# Nanobody variants against a bacterial putative transposase

Target, a putative transposase from bacteria: MFTDEILRRCEDIMIEVCDSFGAELVEFNGEEDHVHLLVHHPPKVALSTLVNSLKGVSARLLRKEYPAHIRKYLWGGHFWSPSYFAASCGGAPLSIIKEYIENQKRPG

Starting nanobody, numbered sequentially along the chain: AVQLQASGGGFVQPGGSLRLSCAASGFSSSYYGMGWFRQAPGKEREFVSYISMFALVTYYEDSVKGRFTISRDNSKNTVYLQMNSLRAEDTATYYCAAVRRKRKRESDYQYWGQGTQVTVSS

Backbone model:
């Protein structure tokens, strides 16, 4: 799924979403089917709300910008898996977030 | 060639409004944050406003908050600055500029437009 170009664009989107929450994207690493984020955020930011925005905004913008490429890999309506991994780094306002591409099945 | 073309300046009375436009050509502005700066004669160029590449984040210099609104239409490769409730101190040449990452400092901006003059006087 992820090419270098799409990963760079995904990182750009994640940076802006974090900024809109008063957070900072500290680290972004991409694999073929998931991304790893390290986010520095105020304690008052609800992590679930931040993650939902990261997923929703990136899915919408990436599908809009790369419709032909993404159509090859997505047969369902969801870009990201409904589940994600998120964990706080103890004693610091840092969180590790992993978001996975939705498992796809061919129609028919 | 890469160009940013600022337009929409003019003469206006205090309390009036102007809408500036910044049209990009030779590159896609959707990969850049966009800023407005202004420079009055004998003064340093100062930051006015910023909009991020996806328009999720905007910033305004304190003296223009509530009076100026930055927006963008990426389908037209254009950024706008709506200036309301104009005052004499807003008189300046206004420049638009593009930056790869969000920043307020003039030195972070890679591409610059030619200015458009805004004059606010009775």
């Amino acid at each position: 799924m992820f090419t270098d170009e799409i990963l760079r664009r995904c990182e750009d989107i994640m940076i802006e979403v974090c900024d809109s929450f008063g957070a900072e994207l500290v680290e972004f690493n991409g694999e073929e089917d998931h991304v790893h984020l390290l986010v520095h955020h105020p304690p008052k930011v609800a992590l679930s709300t931040l993650v939902n925005s990261l997923k929703g905004v990136s899915a919408r913008l990436l599908r809009k910008e790369y419709p032909a490429h993404i159509r090859k890999y997505l047969w369902g309506g969801h870009f990201w898996s409904p589940s994600y991994f998120a964990a706080s780094c103890g004693g610091a306002p840092l969180s590790i977030i992993k978001e996975y591409i939705e498992n796809q099945k061919r129609p028919g | 060639a890469v160009q940013l073309q600022a337009s929409g300046g003019g003469f206006v009375q205090p309390g009036g409004s102007l809408r500036l436009s910044c049209a990009a050509s030779g590159f896609s502005s959707s990969y850049y944050g966009m800023g407005w700066f202004r420079q009055a004669p004998g003064k340093e160029r100062e930051f006015v406003s910023y909009i991020s590449m996806f328009a999720l984040v905007t910033y305004y210099e304190d003296s223009v908050k509530g009076r100026f609104t930055i927006s963008r239409d990426n389908s037209k490769n254009t950024v706008y600055l709506q200036m309301n409730s104009l005052r004499a101190e807003d008189t300046a040449t206004y420049y638009c500029a593009a930056v790869r990452r969000k920043r307020k400092r003039e030195s972070d901006y890679q591409y610059w437009g030619q200015g458009t003059q805004v004059t606010v006087s009775s």

All structures and binding effects described here were predicted, and none were measured.

## 1. Tyr31 to Arg

Carrying Tyr31 to Arg, the binder was predicted to bind worse than the parent sequence, here the starting nanobody. Tyr31, in CDR1, had rested against target Arg9, whereas the mutant could not be placed reliably. An aromatic ring can lie along an arginine side chain, while another arginine may have repelled it.

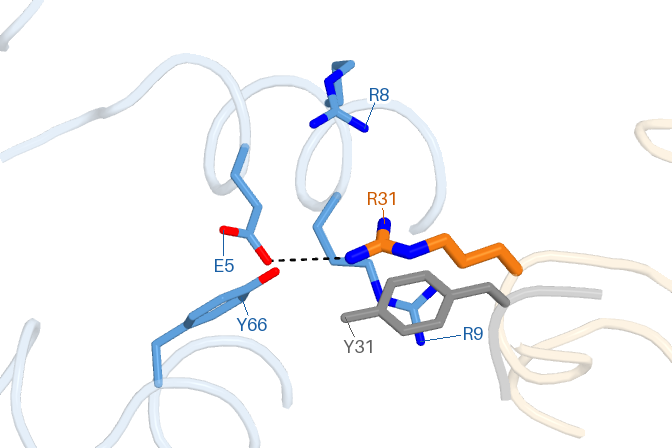
Tyr31 to Arg near target Glu5, Arg8, Arg9 and Tyr66, with the old side chain gray, the new one orange and target residues blue. These views use one predicted model apiece and draw its polar contacts as dashes; some don't hold up in repeat predictions, and the text doesn't count them.

## 2. Met53 to Phe and Arg101 to Phe

In this model, Met53 to Phe with Arg101 to Phe appeared to leave the binder far worse at binding. Met53 in CDR2 had packed against target Asp12 and hydrogen-bonded through its backbone to target Glu16. Arg101 in CDR3 had formed a salt bridge with that same aspartate. No dependable complex emerged, and crowding at 53 could not be separated from lost charge at 101.

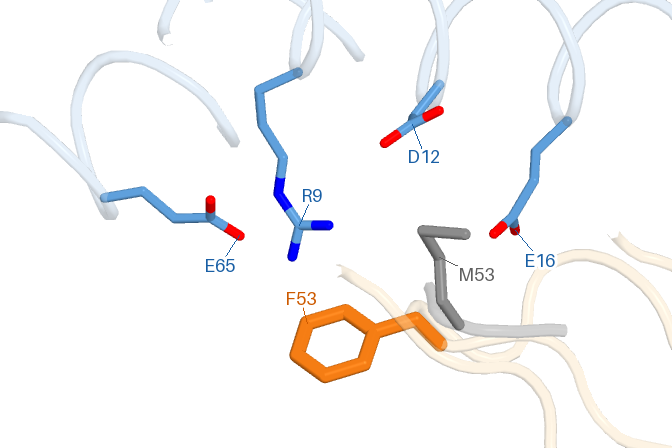
Met53 to Phe, overlaid on the parent's pose, near target Arg9, Asp12, Glu16 and Glu65.

## 3. Ser30 to Asp and Met53 to Arg

The predicted outcome of Ser30 to Asp with Met53 to Arg was a large loss of binding. The backbone of Ser30, in CDR1, had hydrogen-bonded to target Arg9, and Met53 had lain against target Asp12. Both neutral residues became charged, but the mutant's placement was uncertain and either change could have been responsible.

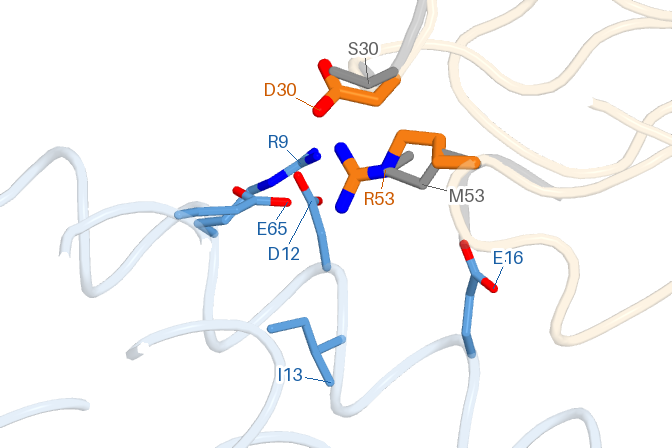
Ser30 to Asp and Met53 to Arg, overlaid on the parent's pose, near target Arg9, Asp12 and Glu16.

## 4. Tyr31 to Met and Arg101 to Lys

Carrying Tyr31 to Met and Arg101 to Lys, the binder was predicted to bind far worse than the parent sequence. Methionine removed the ring beside target Arg9, while lysine kept a positive charge at the position facing target Asp12. Their new contacts could not be established, and this mutant alone did not distinguish their effects.

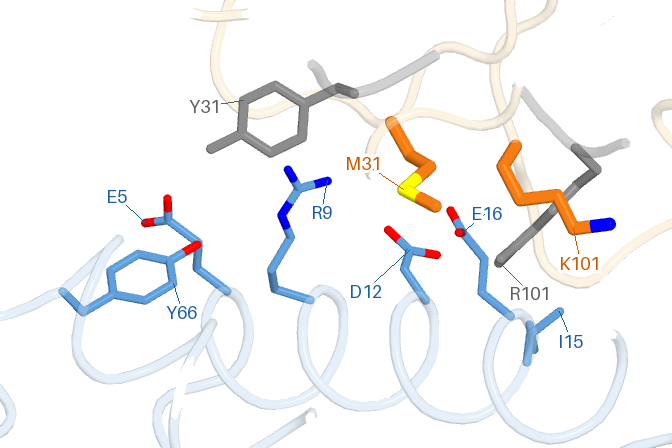
Tyr31 to Met and Arg101 to Lys, overlaid on the parent's pose, near target Arg9, Asp12 and Ile15.

## 5. Lys102 to Ala

In this model, Lys102 to Ala appeared to leave binding no better or worse. Lys102, in CDR3, had packed against target Asp19 and formed a salt bridge with it. Alanine made no lasting contact, and the backbone hydrogen bond from binder Leu56 to target Glu16 also disappeared. These interactions apparently added little overall, and the parent sequence was kept.

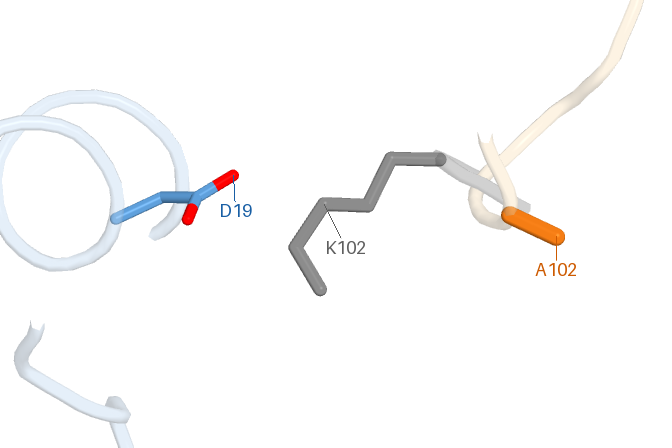
Lys102 to Ala beside target Asp19.

## 6. Tyr31 to Arg and Leu56 to Asp

The computed outcome of Tyr31 to Arg with Leu56 to Asp was a large loss of binding. Leu56, in CDR2, had packed against target Glu16 and Val17. The mutant had no reliable pose, but it fared worse than Tyr31 to Arg alone. This suggested an added cost from replacing a hydrophobic side chain with an acid beside target Glu16.

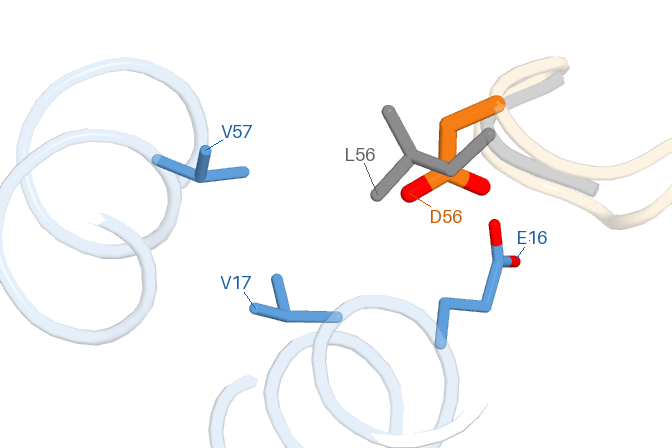
Leu56 to Asp, overlaid on the parent's pose, near target Glu16, Val17 and Val57.

## 7. Ser30 to Glu

Carrying Ser30 to Glu, the binder was predicted to bind far worse than the parent sequence. An acid might seem a natural partner for target Arg9, but Ser30 had engaged that residue through its backbone. With the mutant's position on the target unresolved, the contacts did not explain the loss.

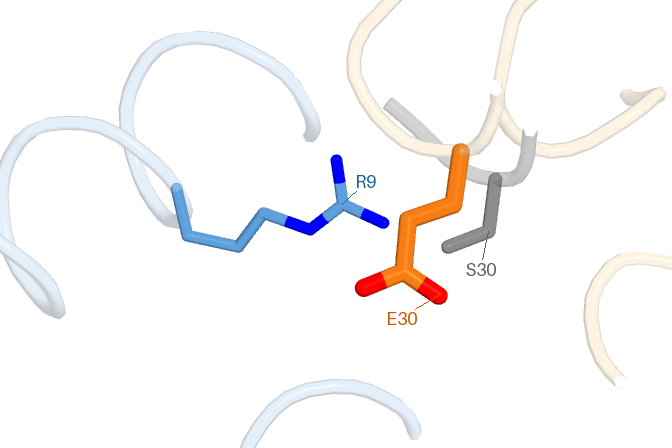
Ser30 to Glu beside target Arg9.

## 8. Arg101 to Lys

In this model, Arg101 to Lys left binding about the same, and the change was not kept. Lysine did not maintain the salt bridge to target Asp12, and binder Leu56 lost its backbone hydrogen bond to target Glu16. The bridge therefore seemed dispensable, which pointed to Tyr31 to Met, alone or in combination, as the problem in mutant 4.

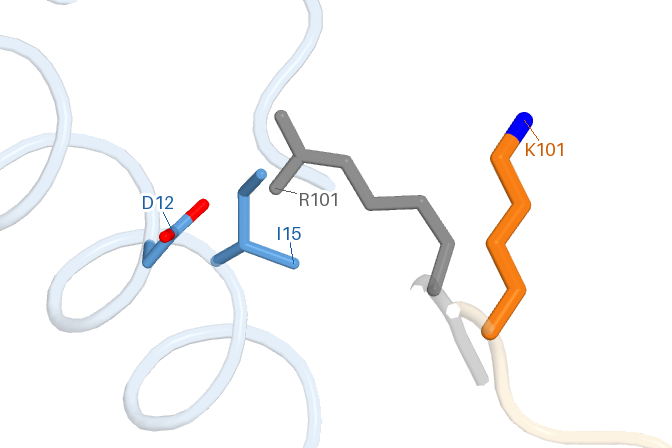
Arg101 to Lys near target Asp12 and Ile15.

## 9. Tyr31 to Arg and Leu56 to Phe

The predicted outcome of Tyr31 to Arg with Leu56 to Phe was a loss of binding. The original residues had covered target Arg9, Glu16 and Val17, and the new contacts were uncertain. The loss resembled that from Tyr31 to Arg alone, so hydrophobic phenylalanine may have suited position 56 better than aspartate had.

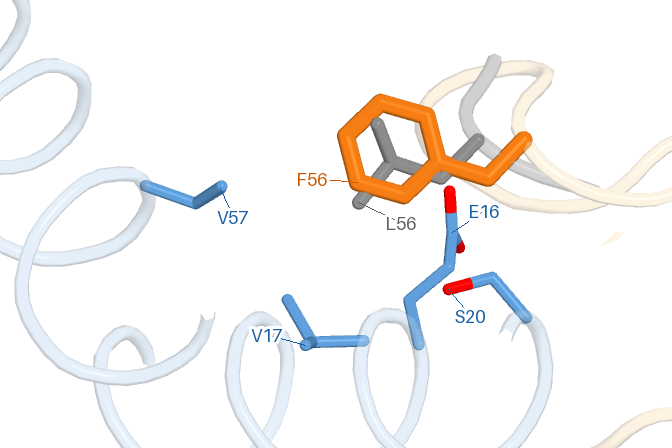
Leu56 to Phe near target Glu16, Val17, Ser20 and Val57.

## 10. Ala55 to Asp

Carrying Ala55 to Asp, the binder was expected to bind far worse than the parent sequence. Ala55, in CDR2, had only grazed target Glu16, and no convincing complex was found for the mutant. Aspartate may have repelled that glutamate or distorted the loop whose backbone held it.

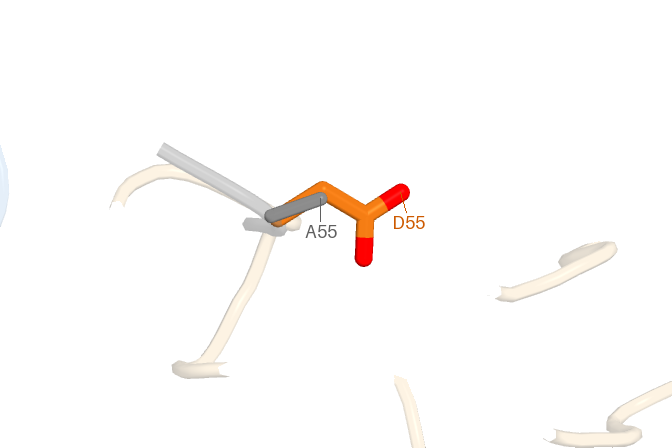
Ala55 to Asp, overlaid on the parent's pose, with no target residue near enough to draw.

## 11. Ser52 to Phe and Val57 to Trp

In this model, Ser52 to Phe with Val57 to Trp appeared to weaken binding greatly. In CDR2, Ser52 had touched and hydrogen-bonded to target Glu16, while binder Val57 had sat against target Asp19 and Ser20. Either large ring might have crowded the target helix, although the mutant's pose was too uncertain to tell.

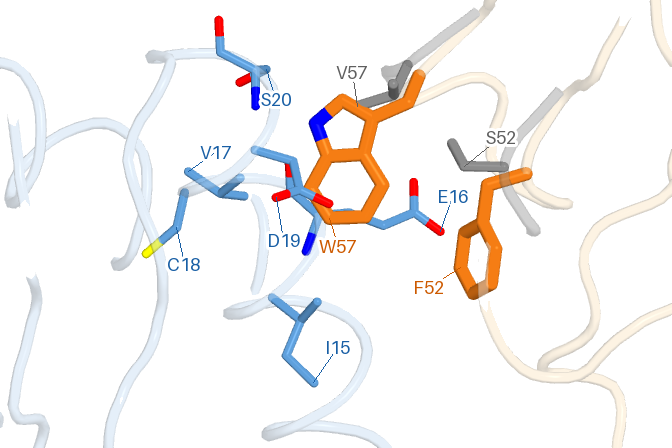
Ser52 to Phe and Val57 to Trp, overlaid on the parent's pose, near target Glu16, Asp19 and Ser20.

## 12. Leu56 to Arg and Arg101 to Asp

The computed outcome of Leu56 to Arg with Arg101 to Asp was a large loss of binding. One change put a charge where leucine had met target Val17, and the other turned attraction to target Asp12 into possible repulsion. Either could have hurt, and no trustworthy arrangement emerged.

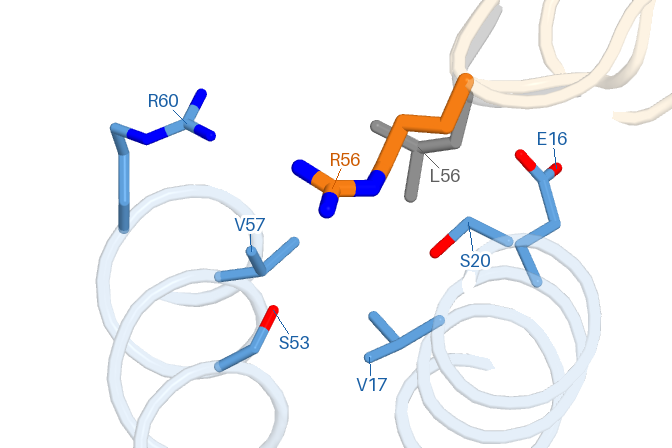
Leu56 to Arg, overlaid on the parent's pose, near target Glu16, Val17, Val57 and Arg60.

## 13. Met53 to Tyr

Carrying Met53 to Tyr, the binder was predicted to bind far worse than the parent sequence. Methionine had fitted against target Asp12 with its backbone bonded to target Glu16, whereas tyrosine's contacts remained unresolved. Together with the mutants containing phenylalanine or arginine here, this suggested a preference for a slim, uncharged side chain.

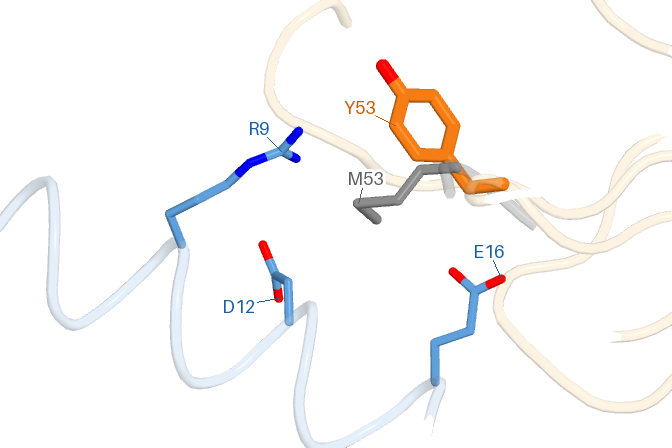
Met53 to Tyr near target Arg9, Asp12 and Glu16.

## 14. Lys102 to Trp

In this model, Lys102 to Trp appeared to leave the binder better at binding, and this mutant became the parent sequence. Lysine's packing and salt bridge with target Asp19 were lost, and tryptophan made no persistent contact in their place. The contacts did not explain the gain. Because alanine had been neutral, removing the charge was probably not enough by itself.

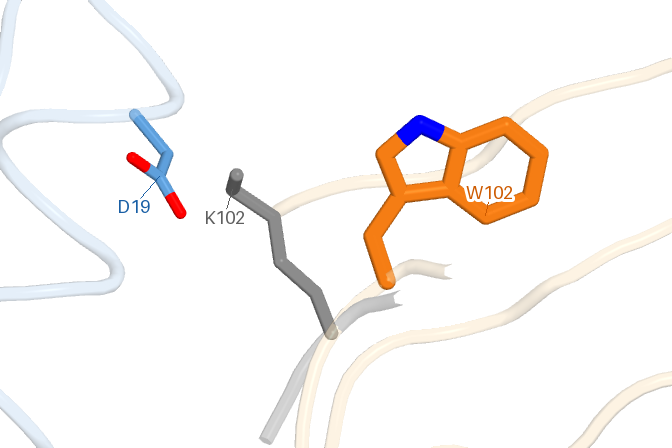
Lys102 to Trp beside target Asp19.

## 15. Ser30 to Tyr and Leu56 to Asp

The predicted outcome of Ser30 to Tyr with Leu56 to Asp was a large loss of binding relative to the new parent sequence. Ser30 had bonded through its backbone to target Arg9, and Leu56 had lain against target Glu16 and Val17. The mutant could not be positioned with confidence. An acid at 56 was again suspect, though added bulk at 30 may also have mattered.

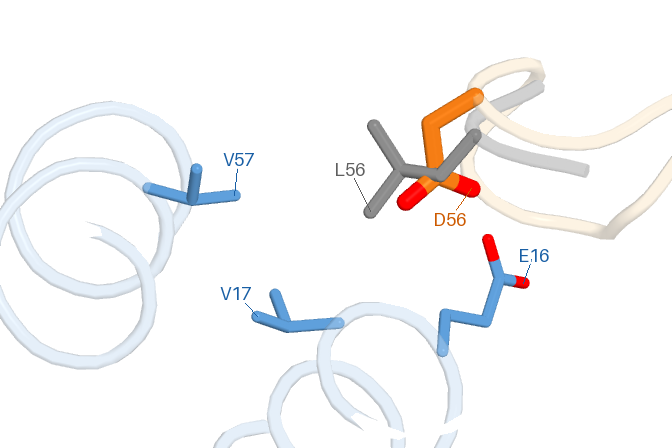
Leu56 to Asp, overlaid on the parent's pose, beside target Glu16, Val17 and Val57.

## 16. Ser52 to Gly and Arg103 to Ser

Carrying Ser52 to Gly and Arg103 to Ser, the binder was predicted to bind far better than the parent sequence, and both changes were carried forward. Glycine gave up serine's hydrogen bond and only brushed target Glu16. That glutamate, however, gained a hydrogen bond from the backbone of binder Ala55 and packing from binder Val57, while binder Arg101 settled against target Ile15.

Removing the side chain at 52 may have let CDR2 close more snugly around the glutamate. Position 103, in CDR3, had no stable target contact before or after, but an indirect contribution could not be excluded.

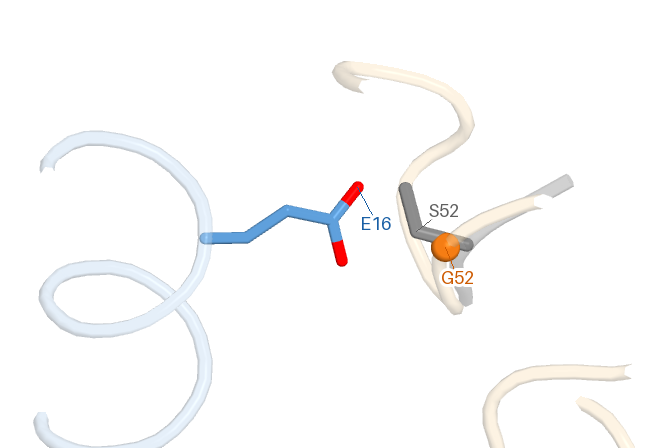
Ser52 to Gly beside target Glu16.

## 17. Thr58 to Ser and Trp102 to Lys

In this model, Thr58 to Ser with Trp102 to Lys appeared to leave binding far worse than in the updated parent sequence. Thr58, in CDR2, had made no consistent target contact, and Trp102 had only skimmed target Asp19. Those contacts did not explain the loss, and the mutant's pose was uncertain. The result agreed with the earlier preference for tryptophan at 102, but the change at 58 was never tested alone.

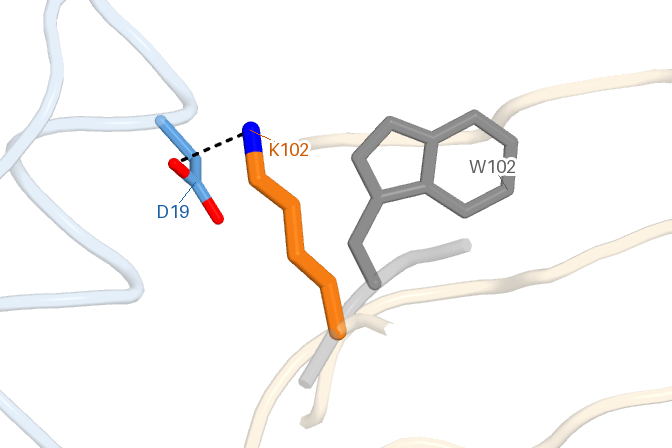
Trp102 to Lys beside target Asp19.

## The final design and what the target favored

Mutant 16 was the best design, combining Ser52 to Gly, Lys102 to Trp and Arg103 to Ser. It was predicted to bind far better than the starting nanobody, and its interface was modelled with moderate confidence.

Final sequence: AVQLQASGGGFVQPGGSLRLSCAASGFSSSYYGMGWFRQAPGKEREFVSYIGMFALVTYYEDSVKGRFTISRDNSKNTVYLQMNSLRAEDTATYYCAAVRRWSKRESDYQYWGQGTQVTVSS

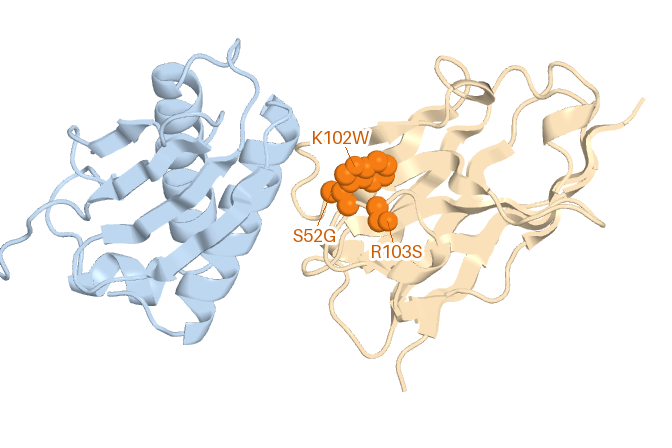
The final complex, with the target pale blue, the binder pale orange and side chains that differ from the start as orange spheres.

The predictions favored a binder whose CDR2 held target Glu16 through backbone hydrogen bonds from residues 53 to 56, surrounded by hydrophobic side chains. Flexible Met53 met target Asp12, Leu56 covered target Val17, and binder Val57 reached target Asp19 and Ser20. Phe54, which was never varied, packed across target Arg9, Asp12, Ile13, Glu16 and Leu61. In CDR1, small, neutral Ser30 and aromatic Tyr31 were preferred beside target Arg9.

In the final CDR3, Arg100 supplied the salt bridge to target Asp12 while Arg101 lay against target Ile15. The original salt bridges from 101 and 102 each seemed expendable. The predictions preferred tryptophan at 102 despite its scant contact, and glycine at 52 paired with serine at 103.

They disfavored glutamate at 30, arginine at 31, tyrosine at 53 and aspartate at 55. Less directly, combined changes argued against a charge at 56 and against large rings at 52 and 57 together.